Client: The target is a TfoX N-terminal domain-containing protein from a Candidatus Rokubacteria bacterium: MPAGAGVKWPPAPAALVRRFALATGRLRGVEARKMFGYPAVFVNGNMIAGLVRDRMAIRLAAGDRERFLVLPGATPFIAMKGRVMKQWAVVPPAMLKSPAQLGRWLTRALAHGRSLAPKPVRRSRAK

The starting nanobody, numbered sequentially, is: QVQLQESGGGLVQAGGSLRLSCTASGRTFSLAFMGWFRQAPGKDREFVAAILLSDGSTDNAGSVKGRFTISRDNAKNTVYLQMNSLKPEDTAVYYCAASLGGFPALEEFYDYWGQGTQVTVSS

Predicted structure:
């Protein structure tokens, strides 16, 4: 049953999934997973980027996050009830159309992920 | 606004099974998912499993896939963690957690936490 079957956790838009896969596919040493059907990438068990609904979220070191958030259209990742998620930001729509810019920030996210303590995560079999 | 109460922890032999329960009370209508995390002595807390409350779909950490199953009983506002084929490395304090939304594998997206229940697996 394709798009429109449920209202709670809809599939991400196909264009967003494709752009995410292309951008993250250039990263070396990451593990791709799906979390409740949404693509995400990990390094050493730490998530560095992923999709939620129609947005792409990216995990950055504090200084990089500060610089990211001054970009036009970038916002903090705000969970339901207004909770700001530290280390996380939402990729602006314009950046999703700029592979070079997105790639540079994903490289920063990968470096940050590699600096975090490894977490014991076994790979899920992706479909 | 949400309280979580775990039960079912204890001492079990390697290869054995245990079922943890977590009952949610209070204003549970806004919860998007619930999950289980665990923390072994001297280690960071890690994701174990999560369940979407809307349709019952689940996901598990790879280290417990095939051995642990998360499930729910909506009538009782209760989530379960069935732990089979237990190993000494599963020894930890297990925490139930509930979230208003976000990424289910990341603890920073969980808004409410139980006090934890000890699981000890003897070799």

Consultant: All structures and binding effects here are computed, not measured.

Client: What is the expected effect of serine in place of the binder's Glu108?

Consultant: It is expected to diminish binding. Glu108, in CDR3, hydrogen-bonds to the target's Trp88, and the serine mutant has no reliable pose. Serine may be too short to reach. The starting design remains our template, the best so far.

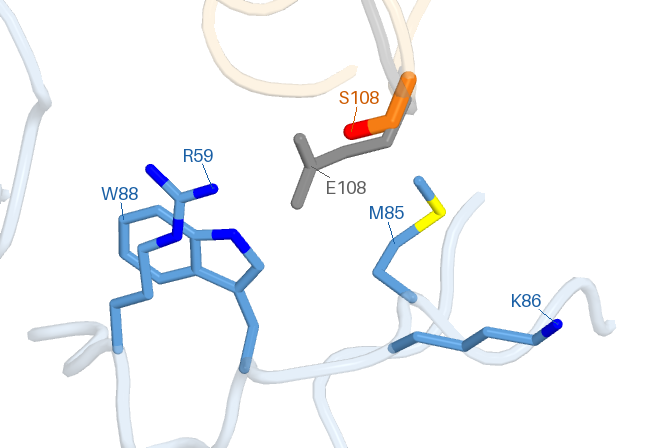
Serine in place of Glu108 near the target's Arg59, Met85 and Trp88, with the old side chain gray, the new orange and target residues blue. The close-ups each come from a single predicted structure, whose polar contacts are dashed; only those that persist from model to model count as bonds in the text.

Client: With asparagine in place of Ser30 and glycine in place of Leu100, does the binder attach better?

Consultant: Yes, it is predicted to, and this becomes the template. CDR1 position 30 stays peripheral, while CDR3 position 100 goes from resting against the target's Met80 and Lys81 to grazing Met80. The pose shifts: the binder's Leu31 and Asn77 hydrogen-bond to the backbone of target Val7 and Met1, respectively, and Phe103 takes over from Ala105 against target Met35. Losing leucine's bulk may allow this, but neither replacement can be credited separately.

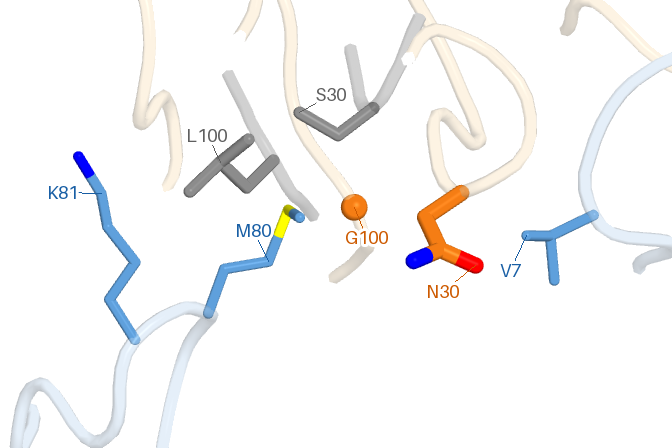
Asparagine in place of Ser30 and glycine in place of Leu100, near the target's Val7, Met80 and Lys81.

Client: If we put leucine in place of Ala50, do we lose affinity?

Consultant: Yes, predicted affinity falls. Either side chain at this CDR2 position meets the target's Phe36, but the binder's Phe103 now loses target Met35. The larger leucine probably crowds the site. We keep alanine.

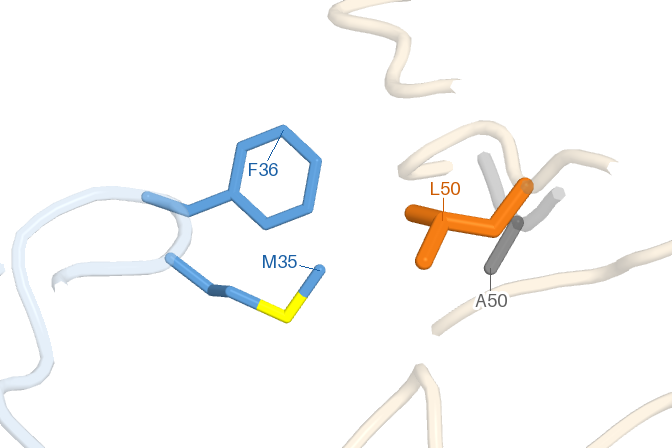
Leucine in place of Ala50, beside the target's Met35 and Phe36.

Client: What should I expect from proline in place of Ala32?

Consultant: Weaker predicted binding, so the template stands. Proline still lies against the target's Trp9, and Ala105 regains target Met35. However, Leu31 loses its backbone hydrogen bond to target Val7, and Asp111 leaves target Met80. Proline's ring may constrain CDR1 in an unsuitable shape.

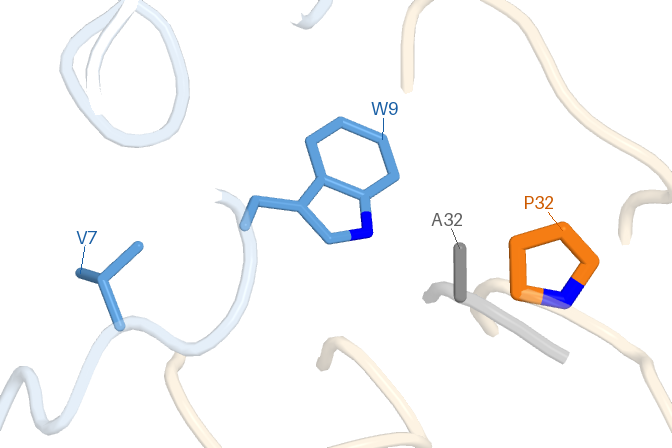
Proline in place of Ala32, near the target's Val7 and Trp9.

Client: Does it attach better with leucine in place of Phe33 and alanine in place of Glu108?

Consultant: No, it is predicted to attach far less well, with no dependable pose, and both are dropped. In the template, CDR1's Phe33 sits against the target's Trp9, while Glu108 touches target Met85 and makes a backbone hydrogen bond with Arg83. Losing an aromatic face could matter, as could shortening position 108 again.

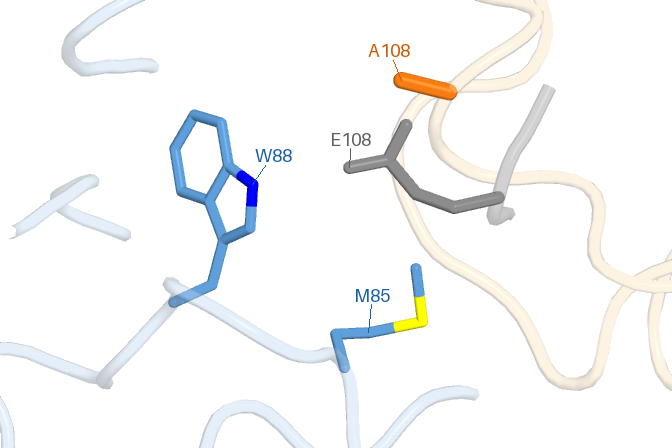
Alanine in place of Glu108, near the target's Met85 and Trp88.

Client: Does proline in place of Leu52 cost affinity?

Consultant: No, predicted affinity rises, giving a new template. Proline keeps this CDR2 position against the target's Trp9 and Phe36, and its compact ring plausibly suits those aromatic faces. The pose shifts, giving up the hydrogen bonds from Leu31 and Asn77. Instead, the binder's Thr28 meets target Ala3 and pairs backbones with Gly4, while Phe29 settles against target Met1.

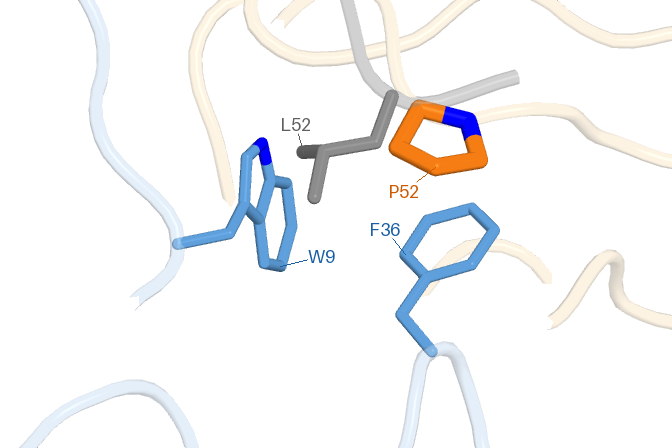
Proline in place of Leu52, beside the target's Trp9 and Phe36.

Client: What is the expected effect of methionine in place of Leu31?

Consultant: Essentially none is expected, so leucine stays. This CDR1 leucine only brushes the target's Gly4, Val7 and Met80. Methionine makes fuller contact with Met80, but the binder's framework Asn77 loses target Ala3, and the changes may cancel.

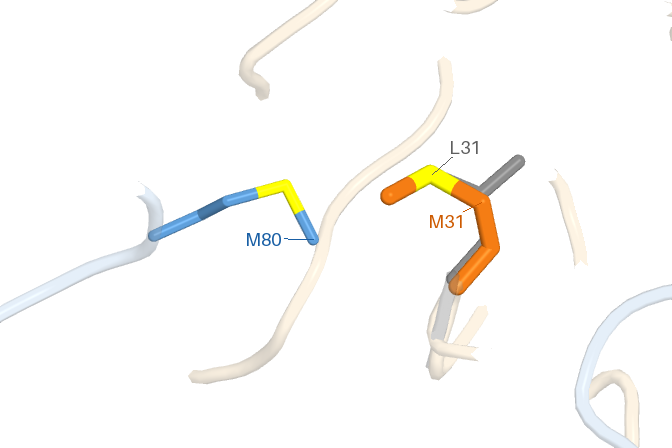
Methionine in place of Leu31, beside the target's Met80.

Client: Is attachment better with glutamate in place of Asp59?

Consultant: No, it is modelled as weaker, and aspartate stays. Asp59, in CDR2, lies against the target's Phe36, whereas glutamate finds no consistent partner. The binder's Thr28 and Phe29 also lose their contacts with target Ala3, Gly4 and Met1. Since the charge is unchanged, length seems to be the issue.

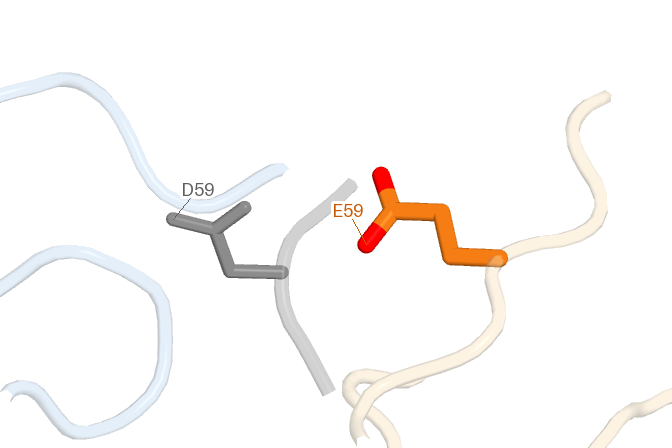
Glutamate in place of Asp59, with the old binder laid onto the new pose and no target residue near enough to draw.

Client: With tyrosine in place of Leu53 and leucine in place of Phe103, do we lose affinity?

Consultant: Yes, predicted affinity falls sharply and no credible pose emerges, so neither is kept. CDR2's Leu53 touches the target's Ala3. CDR3's Phe103 fills a largely hydrophobic pocket of target Met35, Met47, Gly50, Val52, Ala57, Phe77 and Trp88. Leucine probably underfills it, although the tyrosine may share the blame.

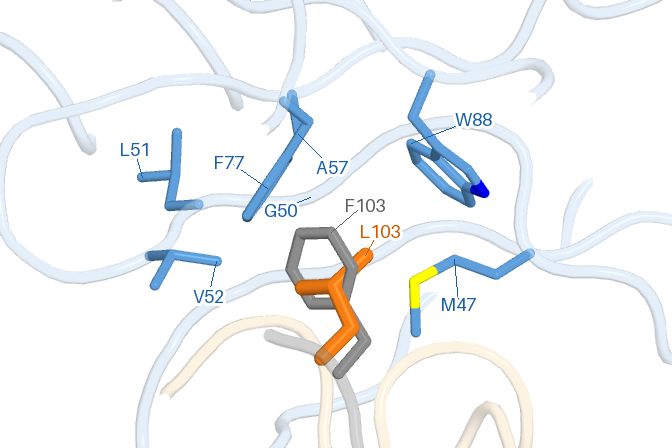
Leucine in place of Phe103, among the target's Met47, Gly50, Val52, Ala57, Phe77 and Trp88.

Client: What would glutamine in place of Gly56 and histidine in place of Phe109 do?

Consultant: They are expected to diminish binding, leaving the template unchanged. CDR2's Gly56 has no regular partner, and glutamine merely skims the target's Lys8 and Trp9. CDR3's Phe109 nestles against target Phe77, Met85 and Trp88; the smaller, more polar histidine loses Phe77. The binder's Glu108 also releases target Arg83 and Met85, and Asn77 leaves Ala3. I suspect the histidine, but cannot isolate it.

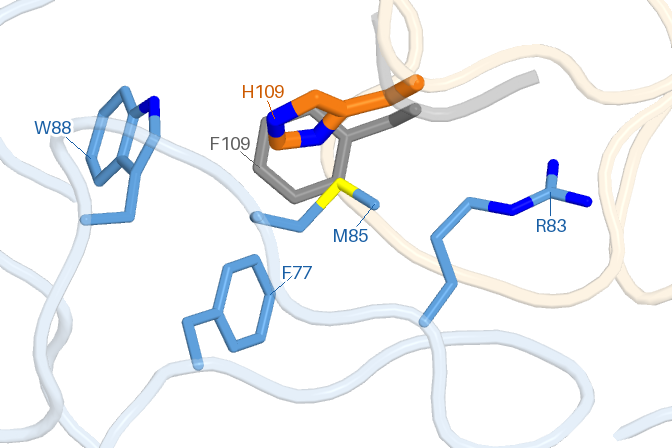
Histidine in place of Phe109, near the target's Phe77, Arg83, Met85 and Trp88.

Client: Does it attach better with serine in place of Phe29, arginine in place of Asn30 and glutamine in place of Gly100?

Consultant: No, predicted attachment is far weaker, without a trustworthy pose, so we keep the template. There, Phe29 lies along the target's Met1, Ala5 and Gly6 and pairs backbones with Gly4 through Gly6. Asn30 and Gly100 make only glancing contacts. Losing the ring or restoring bulk at position 100 could be responsible, but the effects are entangled.

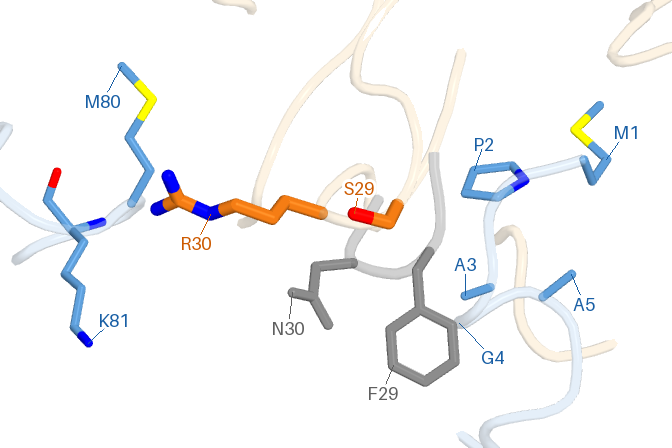
Serine in place of Phe29 and arginine in place of Asn30, near the target's Met1 through Ala5, Met80 and Lys81.

Client: Do we lose affinity with arginine in place of each of Asn30, Asp55 and Ser57?

Consultant: No, we are predicted to gain it, and all three enter the template. CDR2 positions 55 and 57 previously had no stable contacts. Now Arg57 rests against the target's Phe36, and Arg55 grazes target Trp9. Arg30 stays marginal, near target Val7 and Met80. The gain comes despite Phe29 losing its backbone bonds to target Ala5 and Gly6, and Asn77 its packing against Ala3. Arginine's long, flat-ended side chain can suit aromatic rings, though this mutant cannot apportion credit.

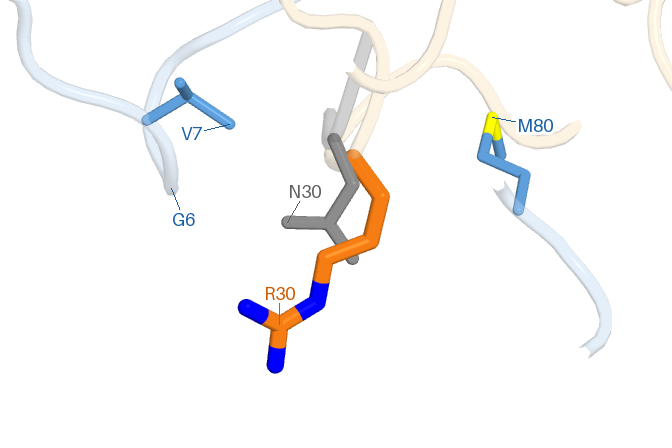
Arginine in place of Asn30, near the target's Gly6, Val7 and Met80.

Client: What is the expected effect of glutamine in place of Leu53 and asparagine in place of Phe109?

Consultant: They are expected to diminish binding greatly, and both are discarded. Position 53 leaves the target's Ala3 and only brushes Trp9. Position 109 keeps target Met85 but loses Phe77 and Trp88. The binder's Thr28 and Ala32 lose backbone hydrogen bonds, and new packing by Arg30, Ser54 and Phe103 does not compensate. Both replacements put polar amides where hydrophobic contact seems useful.

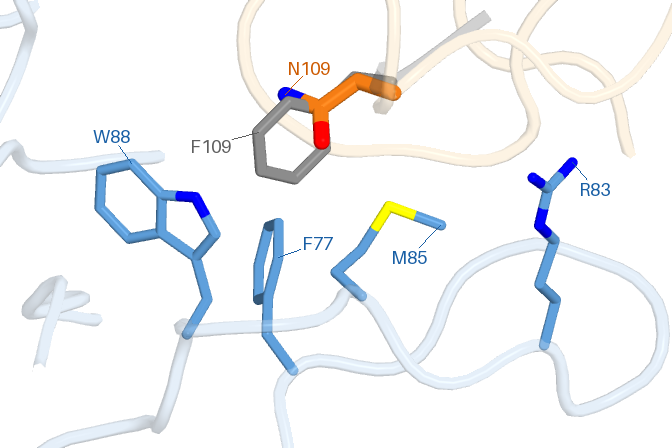
Asparagine in place of Phe109, near the target's Phe77, Arg83, Met85 and Trp88.

Client: Does serine in place of Arg30 improve attachment?

Consultant: No, predicted attachment is much weaker, so arginine stays. Arg30 only grazes the target's Val7 and Met80, and serine still grazes Met80. The binder's Thr28 loses its backbone bond to target Gly4, while Phe103 gains target Phe77. These small changes do not explain so large a drop, but the lone replacement shows that position 30 matters in this template.

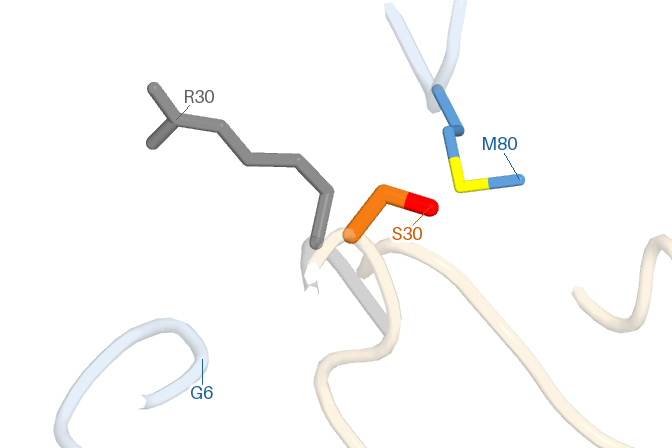
Serine in place of Arg30, near the target's Gly6 and Met80.

Client: With methionine in place of Leu31, isoleucine in place of Gly102 and tyrosine in place of Phe109, do we lose affinity?

Consultant: Yes, predicted affinity drops steeply, with no reliable pose, and the template stands. In it, Leu31 pairs backbones with the target's Gly4 and contacts Met80. CDR3's Gly102 skims target Val52 and Phe77, and Phe109 occupies its hydrophobic patch. Methionine alone was neutral in an earlier template, so isoleucine's bulk or tyrosine's hydroxyl seems the likelier cause.

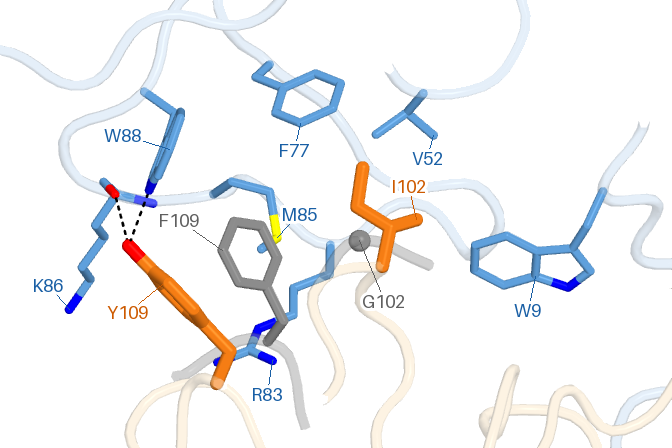
Tyrosine in place of Phe109 and isoleucine in place of Gly102, near the target's Val52, Phe77, Met85 and Trp88.

Client: Which design is best overall?

Consultant: The template carrying Arg30, Pro52, Arg55, Arg57 and Gly100. It has a confidently modelled interface and far better predicted binding than the start: QVQLQESGGGLVQAGGSLRLSCTASGRTFRLAFMGWFRQAPGKDREFVAAIPLSRGRTDNAGSVKGRFTISRDNAKNTVYLQMNSLKPEDTAVYYCAASGGGFPALEEFYDYWGQGTQVTVSS

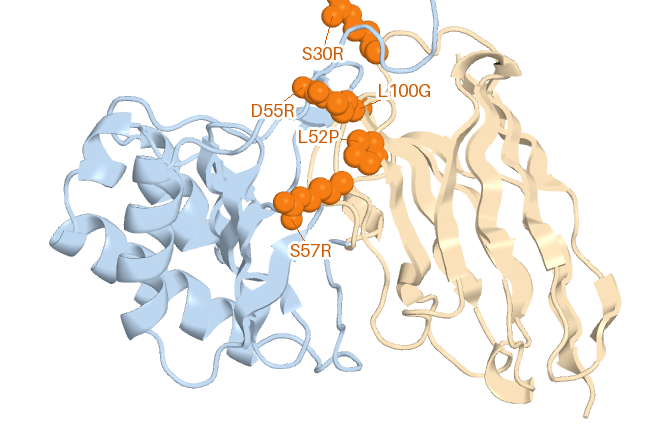
The whole final complex, with the target pale blue, the binder pale orange and side chains that differ from the start as orange spheres.

Client: What does this target want from a binder?

Consultant: The predictions favor hydrophobic CDR3 side chains around the target's Trp88: Phe103 in the pocket, Leu106 against target Phe42 and Met47, and Phe109 against Phe77 and Met85. Beside them, the binder's Glu108 and Asp111 engage target Arg83 through a backbone hydrogen bond and a salt bridge, respectively.

Around the target's Trp9 and Phe36, they favor compact Ala32, Ala50 and Pro52, aromatic Phe33 and short Asp59. CDR1's backbone holds the target's N-terminal stretch at Gly4. Arginine is preferred over serine at binder position 30, while Arg55, Arg57 and Gly100 have support only in combinations.

They argue against lengthening positions 50 or 59, shortening 108, or putting proline at 32. More tentatively, since those mutants carry several replacements, avoid replacing the phenylalanines at 29, 33, 103 and 109, exchanging Leu53, or adding bulk at Gly100 and Gly102.